User: My target is a bacterial CBS domain-containing protein: MTDERKIIRVVDVMKEKYDVVDGLSTVRDVLVHMRHVETKCVIVDKRDGNDEYGIVVLADIARHVLAVNKSPDRVSVYEIMTKPAVTVNPEMNIRHASRLFARLGLSRAPVVNGSGEIIGIVSHTDMVLKGMLKLI

My starting minibinder is: MEPETRKKLEDLLEKIVDIYEKTPDLKKKFNEAAQAIAKVYSNTDDEELIDKLDEVWDLYDEAKEKGNFELLLENFRELLKQ

Structure prediction before any mutation:
Amino acid sequence: MTDERKIIRVVDVMKEKYDVVDGLSTVRDVLVHMRHVETKCVIVDKRDGNDEYGIVVLADIARHVLAVNKSPDRVSVYEIMTKPAVTVNPEMNIRHASRLFARLGLSRAPVVNGSGEIIGIVSHTDMVLKGMLKLI
Amino acid sequence: MEPETRKKLEDLLEKIVDIYEKTPDLKKKFNEAAQAIAKVYSNTDDEELIDKLDEVWDLYDEAKEKGNFELLLENFRELLKQ
């Protein structure tokens, strides 16, 4: 067997475009202004250098706002976000990222580089359709 | 256990001790610890370290279920004695 297995990294499959919102934004603001709907989430920005990123996945909006018939005008993002968001490194092997997602019940995560900067979003769908397909 | 793997686990334990000492809320302690563990997990290709971090996750899950953060510290220290 001379085939060398290709390692597929998070950066190879992640979405590079994503939305960042302020925690005080309403759910309505998110839905109206969201540009990158395929990420199925928005990142909630840090308030300062000592703060952590948050995340709101669209499923959270469905569960906590739509399903319970709350007005999106009256729910702020910080009320439904996950904070701190679990993040992954762009150089992480997608096999390991998938294992982490399975352990934590994650569908997607922000991709954050060594300097703490967000550079993308990766999902299980990205890892399967963009990652595993490259190995076939 | 490889020395580099041991060093990274020791550094993680020090971070978790710092969380225990400085974060007053129990739910927040566990959330911060999960992020710390996930960060080390995310930043390595080392299969030995990843396997050890899965053991740490098991210790985390038990401690969280029992509402006992000190149990995480005690059992993690025991893991490092191996």

How does it sit on the target?

Reply: Every structure here is modeled and every binding effect predicted, not measured. On the binder's second helix, Q35, A38, Y41 and S42 cover target P84, V88, M92 and L100. On its third, E47, D51, D54, D58 and D61 pair with target arginines R95, R99 and R103, while W57 rests against L100, R103 and L104.

User: Binder D61 forms a salt bridge with target R103. True or false: D to L at position 61 would boost affinity.

Reply: True, predicted affinity rises sharply, and this becomes the parent, the design we build on. Leucine only grazes target R103 and L104, but binder N31 and Q35 gain hydrogen bonds to the target backbone, suggesting better seating overall.

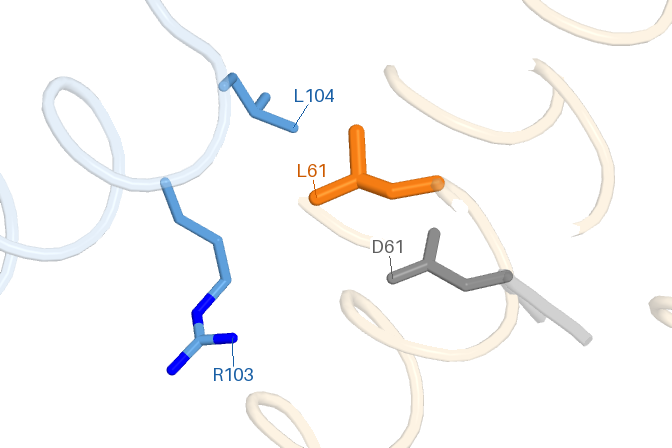
D to L at position 61, with the old side chain gray, the new one orange, and target R103 and L104 blue. These views use one predicted model apiece and draw its polar contacts as dashes; the text goes by what most predictions agree on, which may be fewer bonds.

User: Binder Q35 touches target P84 and hydrogen-bonds to E52 and A85; binder D58 pairs with R103. Do Q to K at position 35 and D to W at position 58 together weaken or strengthen the grip?

Reply: They greatly weaken the predicted grip, and no reliable pose emerges. Lost polar partners may be responsible, but neither mutation can be singled out.

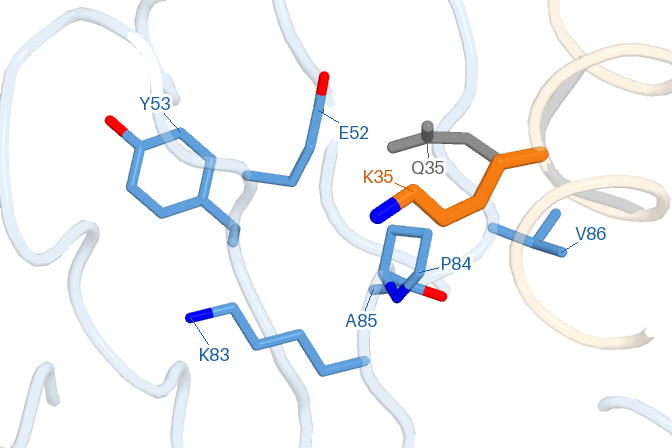
Q to K at position 35, overlaid on the parent's pose near target E52, P84 and A85.

User: Binder D54 bridges target R99 and R103. Is D to M at position 54 deleterious?

Reply: No, it is predicted to be neutral, so the parent stays. Methionine lies against both arginines, perhaps making up in packing for the lost charge.

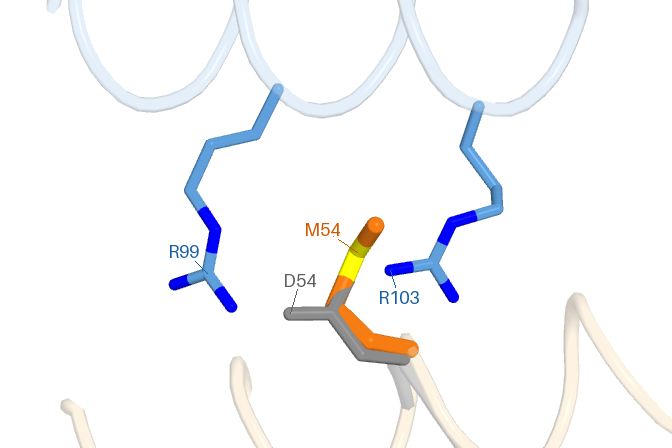
D to M at position 54, beside target R99 and R103.

User: Binder Y41 rests on target M92, H96 and L100. What's the likely effect of Y to K at position 41?

Reply: Likely a large loss in modeled binding. Lysine gives up that packing and brings a positive charge near target R99, which probably repels it.

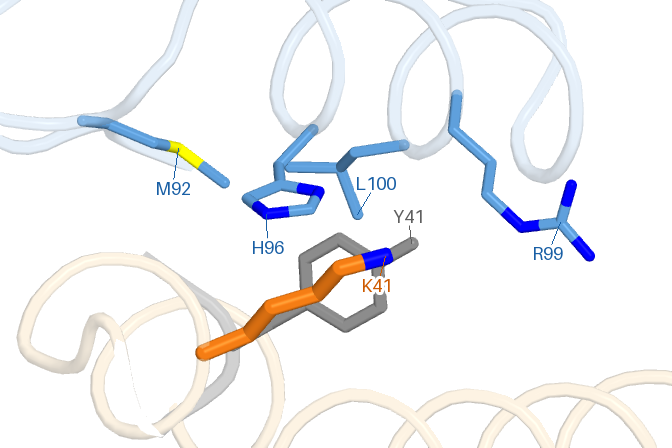
Y to K at position 41, with target M92, H96, R99 and L100.

User: Say we make D to R at position 54, replacing the acid that bridges target R99 and R103. Gain, loss, or no real change?

Reply: A large predicted loss, with no dependable pose. An arginine facing two others is presumably repelled.

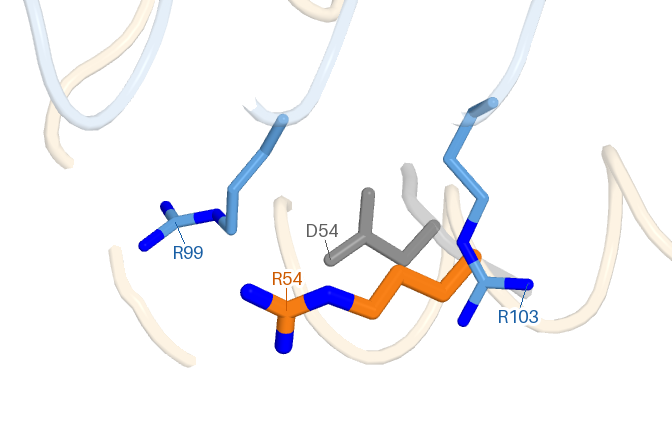
D to R at position 54, with target R99 and R103.

User: Binder E47 pairs with target R95 and R99 and hydrogen-bonds to H96. Say whether E to A at position 47 hurts or helps.

Reply: It hurts predicted binding badly. Alanine makes no lasting contact, and binder D51 also loses target R99. This parent seems to depend on that polar network.

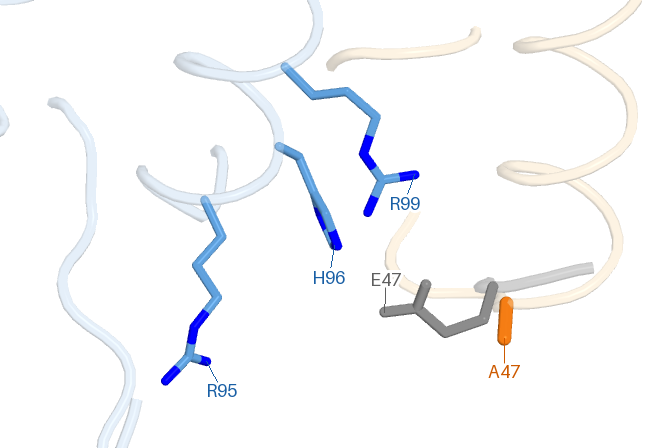
E to A at position 47, with target R95, H96 and R99.

User: Back to binder Q35, which meets target E52, P84 and A85. True or false: Q to I at position 35 would raise affinity.

Reply: False; computed affinity falls steeply. Isoleucine touches target P84 and V86 but cannot make glutamine's hydrogen bonds, and binder N31 loses its bond to target K83. This loop appears to need polar partners.

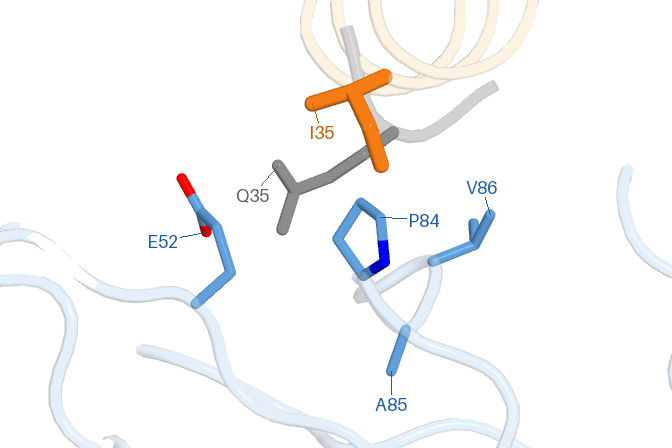
Q to I at position 35, with target E52, P84, A85 and V86.

User: Binder K28 brushes target K83, while D54 bridges the two arginines. Do K to T at position 28 and D to E at position 54 weaken or strengthen the grip?

Reply: They strengthen the predicted grip, and both enter the parent. Threonine still only brushes K83. Glutamate keeps both bridges and lies along target R99, although binder E47 and D51 lose R99, and E47 loses its bond to H96. Longer reach may help, but this round cannot separate the mutations.

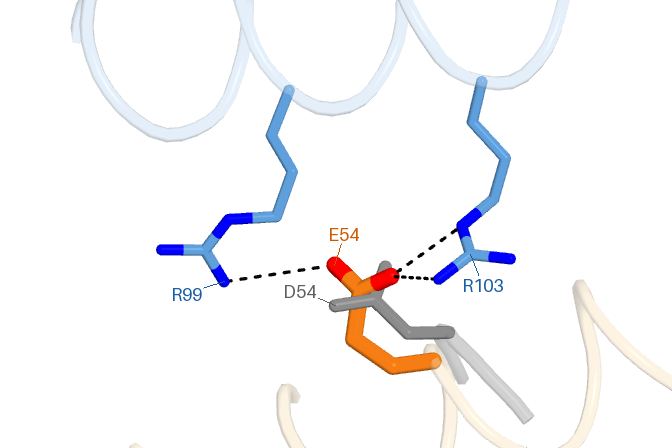
D to E at position 54, with target R99 and R103.

User: Binder N68 sits in a loop without lasting target contact. Is N to D at position 68 deleterious?

Reply: No, it is neutral in the predictions and is not kept. Aspartate likewise stays clear of the target.

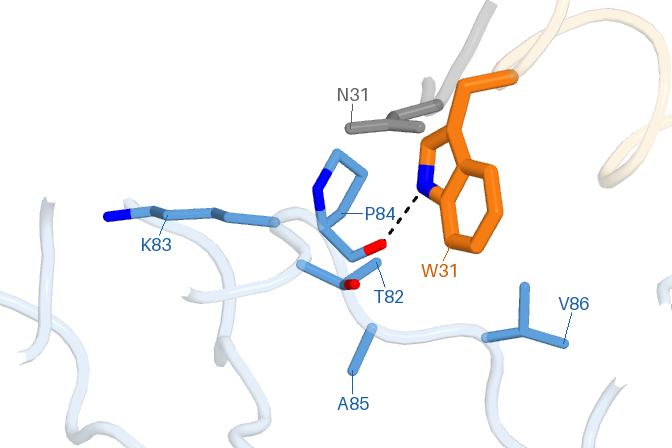
N to D at position 68, with no target residue close enough to draw.

User: Binder E47 now only grazes target H96. What's the likely effect of E to Q at position 47?

Reply: No real change is expected, so glutamate stays. Glutamine makes no stable contact, but this parent's E47 has already lost its salt bridges, probably leaving less to lose than in the alanine round.

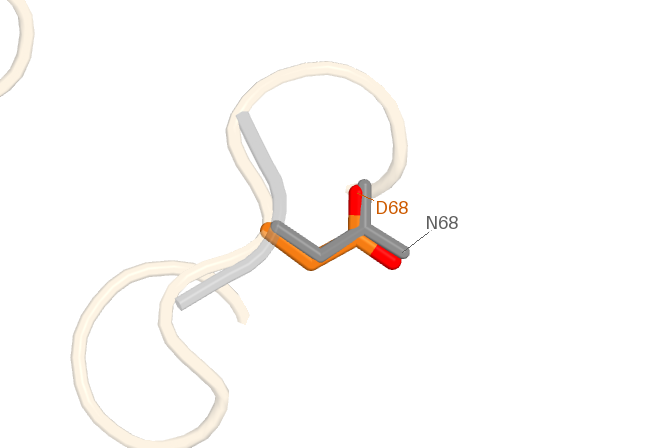
E to Q at position 47, near target H96.

User: Binder W57 lies against target L100, R103 and L104. Say we make W to I at position 57. Gain, loss, or no real change?

Reply: A predicted gain, giving a new parent. Isoleucine keeps R103 and L104, binder Y60 reaches L104, and binder E47 regains its bond to H96. The smaller side chain may let the helix settle more comfortably.

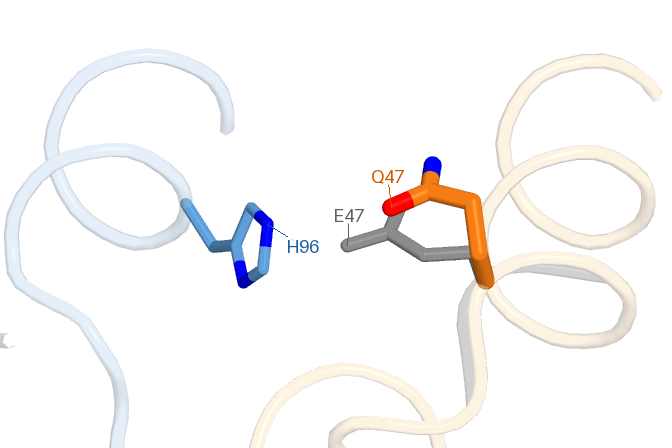
W to I at position 57, with target L100, R103 and L104.

User: Binder E32 touches target P84. Say whether E to T at position 32 hurts or helps.

Reply: Neither, by prediction, and the parent stands. Threonine touches P84 too, so that contact apparently needs no charge.

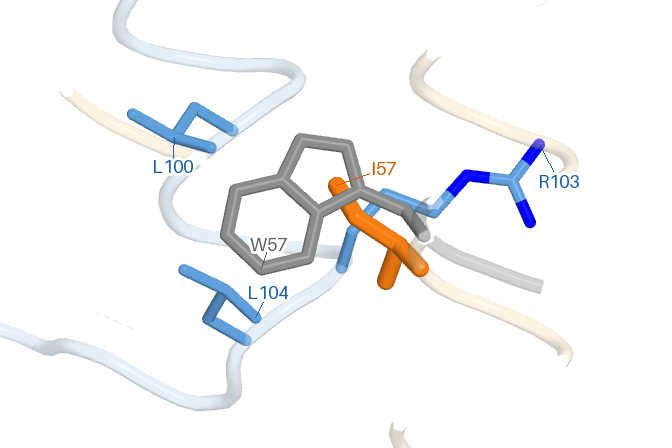
E to T at position 32, beside target P84.

User: Binder S42 touches target M92 and bonds to the N89 backbone; binder D45 pairs with target R9. True or false: S to H at position 42 with D to W at position 45 would boost affinity.

Reply: False; predicted affinity drops sharply. Histidine bonds to the backbone of target T87 and meets V88, N89 and M92, while tryptophan meets I7, N93 and H96. The added bulk seemingly cannot replace the original polar contacts, though either mutation could be responsible.

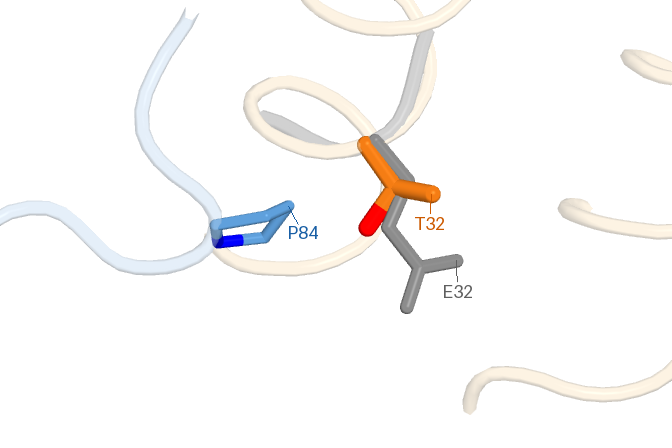
S to H at position 42, with target T87, V88, N89 and M92.

User: Binder E54 bridges target R99 and R103. Does E to Y at position 54 weaken or strengthen the grip?

Reply: It weakens the modeled grip. Tyrosine lies against both arginines and hydrogen-bonds to R99, which probably falls short of glutamate's salt bridges.

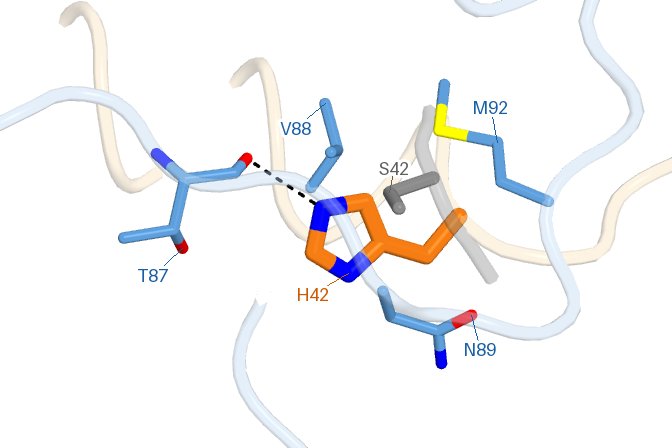
E to Y at position 54, with target R99 and R103.

User: Binder A34 just reaches target V86. Is A to M at position 34 deleterious?

Reply: No, predicted binding stays level, and alanine remains. Methionine contacts target V86 and L104, but binder Y60 loses L104, possibly an even trade.

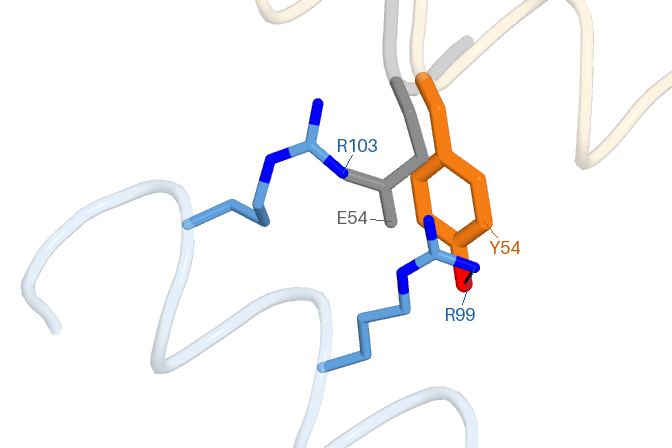
A to M at position 34, with target V86 and L104.

User: Binder Y41 covers target M92, H96 and L100, while binder E74 has no stable contact. What's the likely effect of Y to L at position 41 with E to K at position 74?

Reply: Likely no real change in computed binding, so neither is kept. Leucine retains M92 and L100, and lysine stays off the target. A nonpolar side chain may suffice at position 41, though leucine is not tested alone.

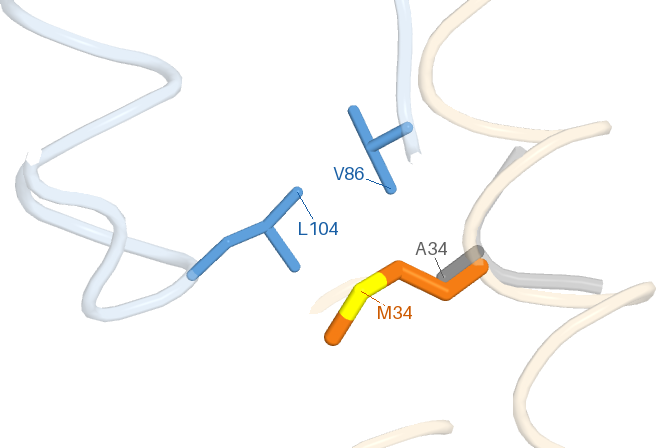
Y to L at position 41, with target M92, H96, R99 and L100.



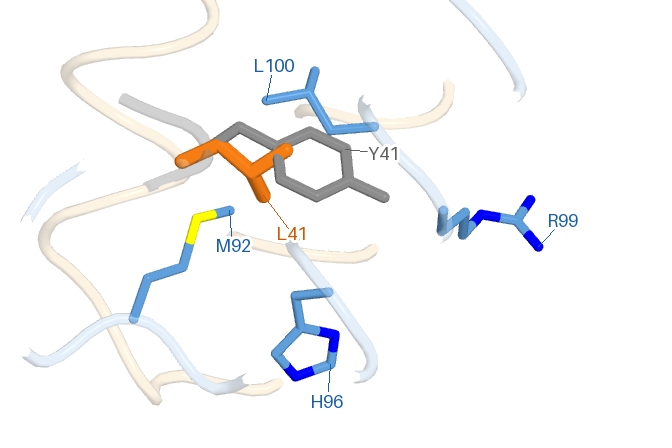
Y to L at position 41, in close-up with target M92, H96, R99 and L100.

User: Which design comes out best?

Reply: The parent carrying T28, E54, I57 and L61, which has a confidently modeled interface and is predicted to bind far better than the start: MEPETRKKLEDLLEKIVDIYEKTPDLKTKFNEAAQAIAKVYSNTDDEELIDKLEEVIDLYLEAKEKGNFELLLENFRELLKQ

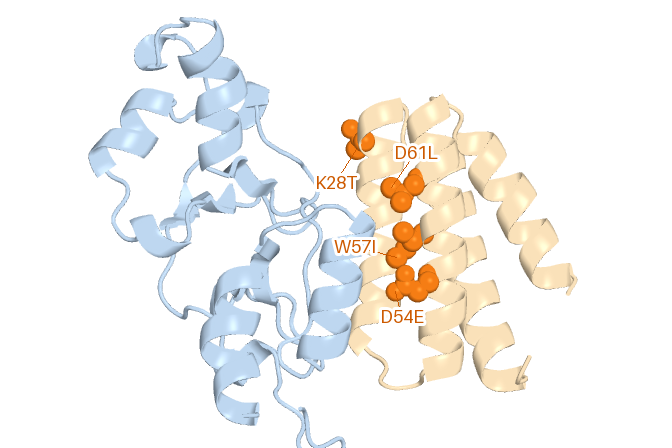
The whole complex, with the target pale blue, the binder pale orange, and side chains that differ from the start as orange spheres.

User: What does this target want from a binder?

Reply: The predictions favor acids on the binder's third helix facing target R99 and R103, with glutamate at position 54 in the best design. Toward target L104 they favor medium-sized nonpolar residues, isoleucine at 57 and leucine at 61. On the second helix, they favor a hydrogen-bonding glutamine at 35 and a side chain at 41 that covers target M92 and L100.

They disfavor positive charge at binder positions 41 and 54, alanine at 47 while that glutamate holds salt bridges, and bulky rings replacing S42 and D45 together. New packing alone is no assurance of better predicted binding, especially where it costs a hydrogen bond or salt bridge.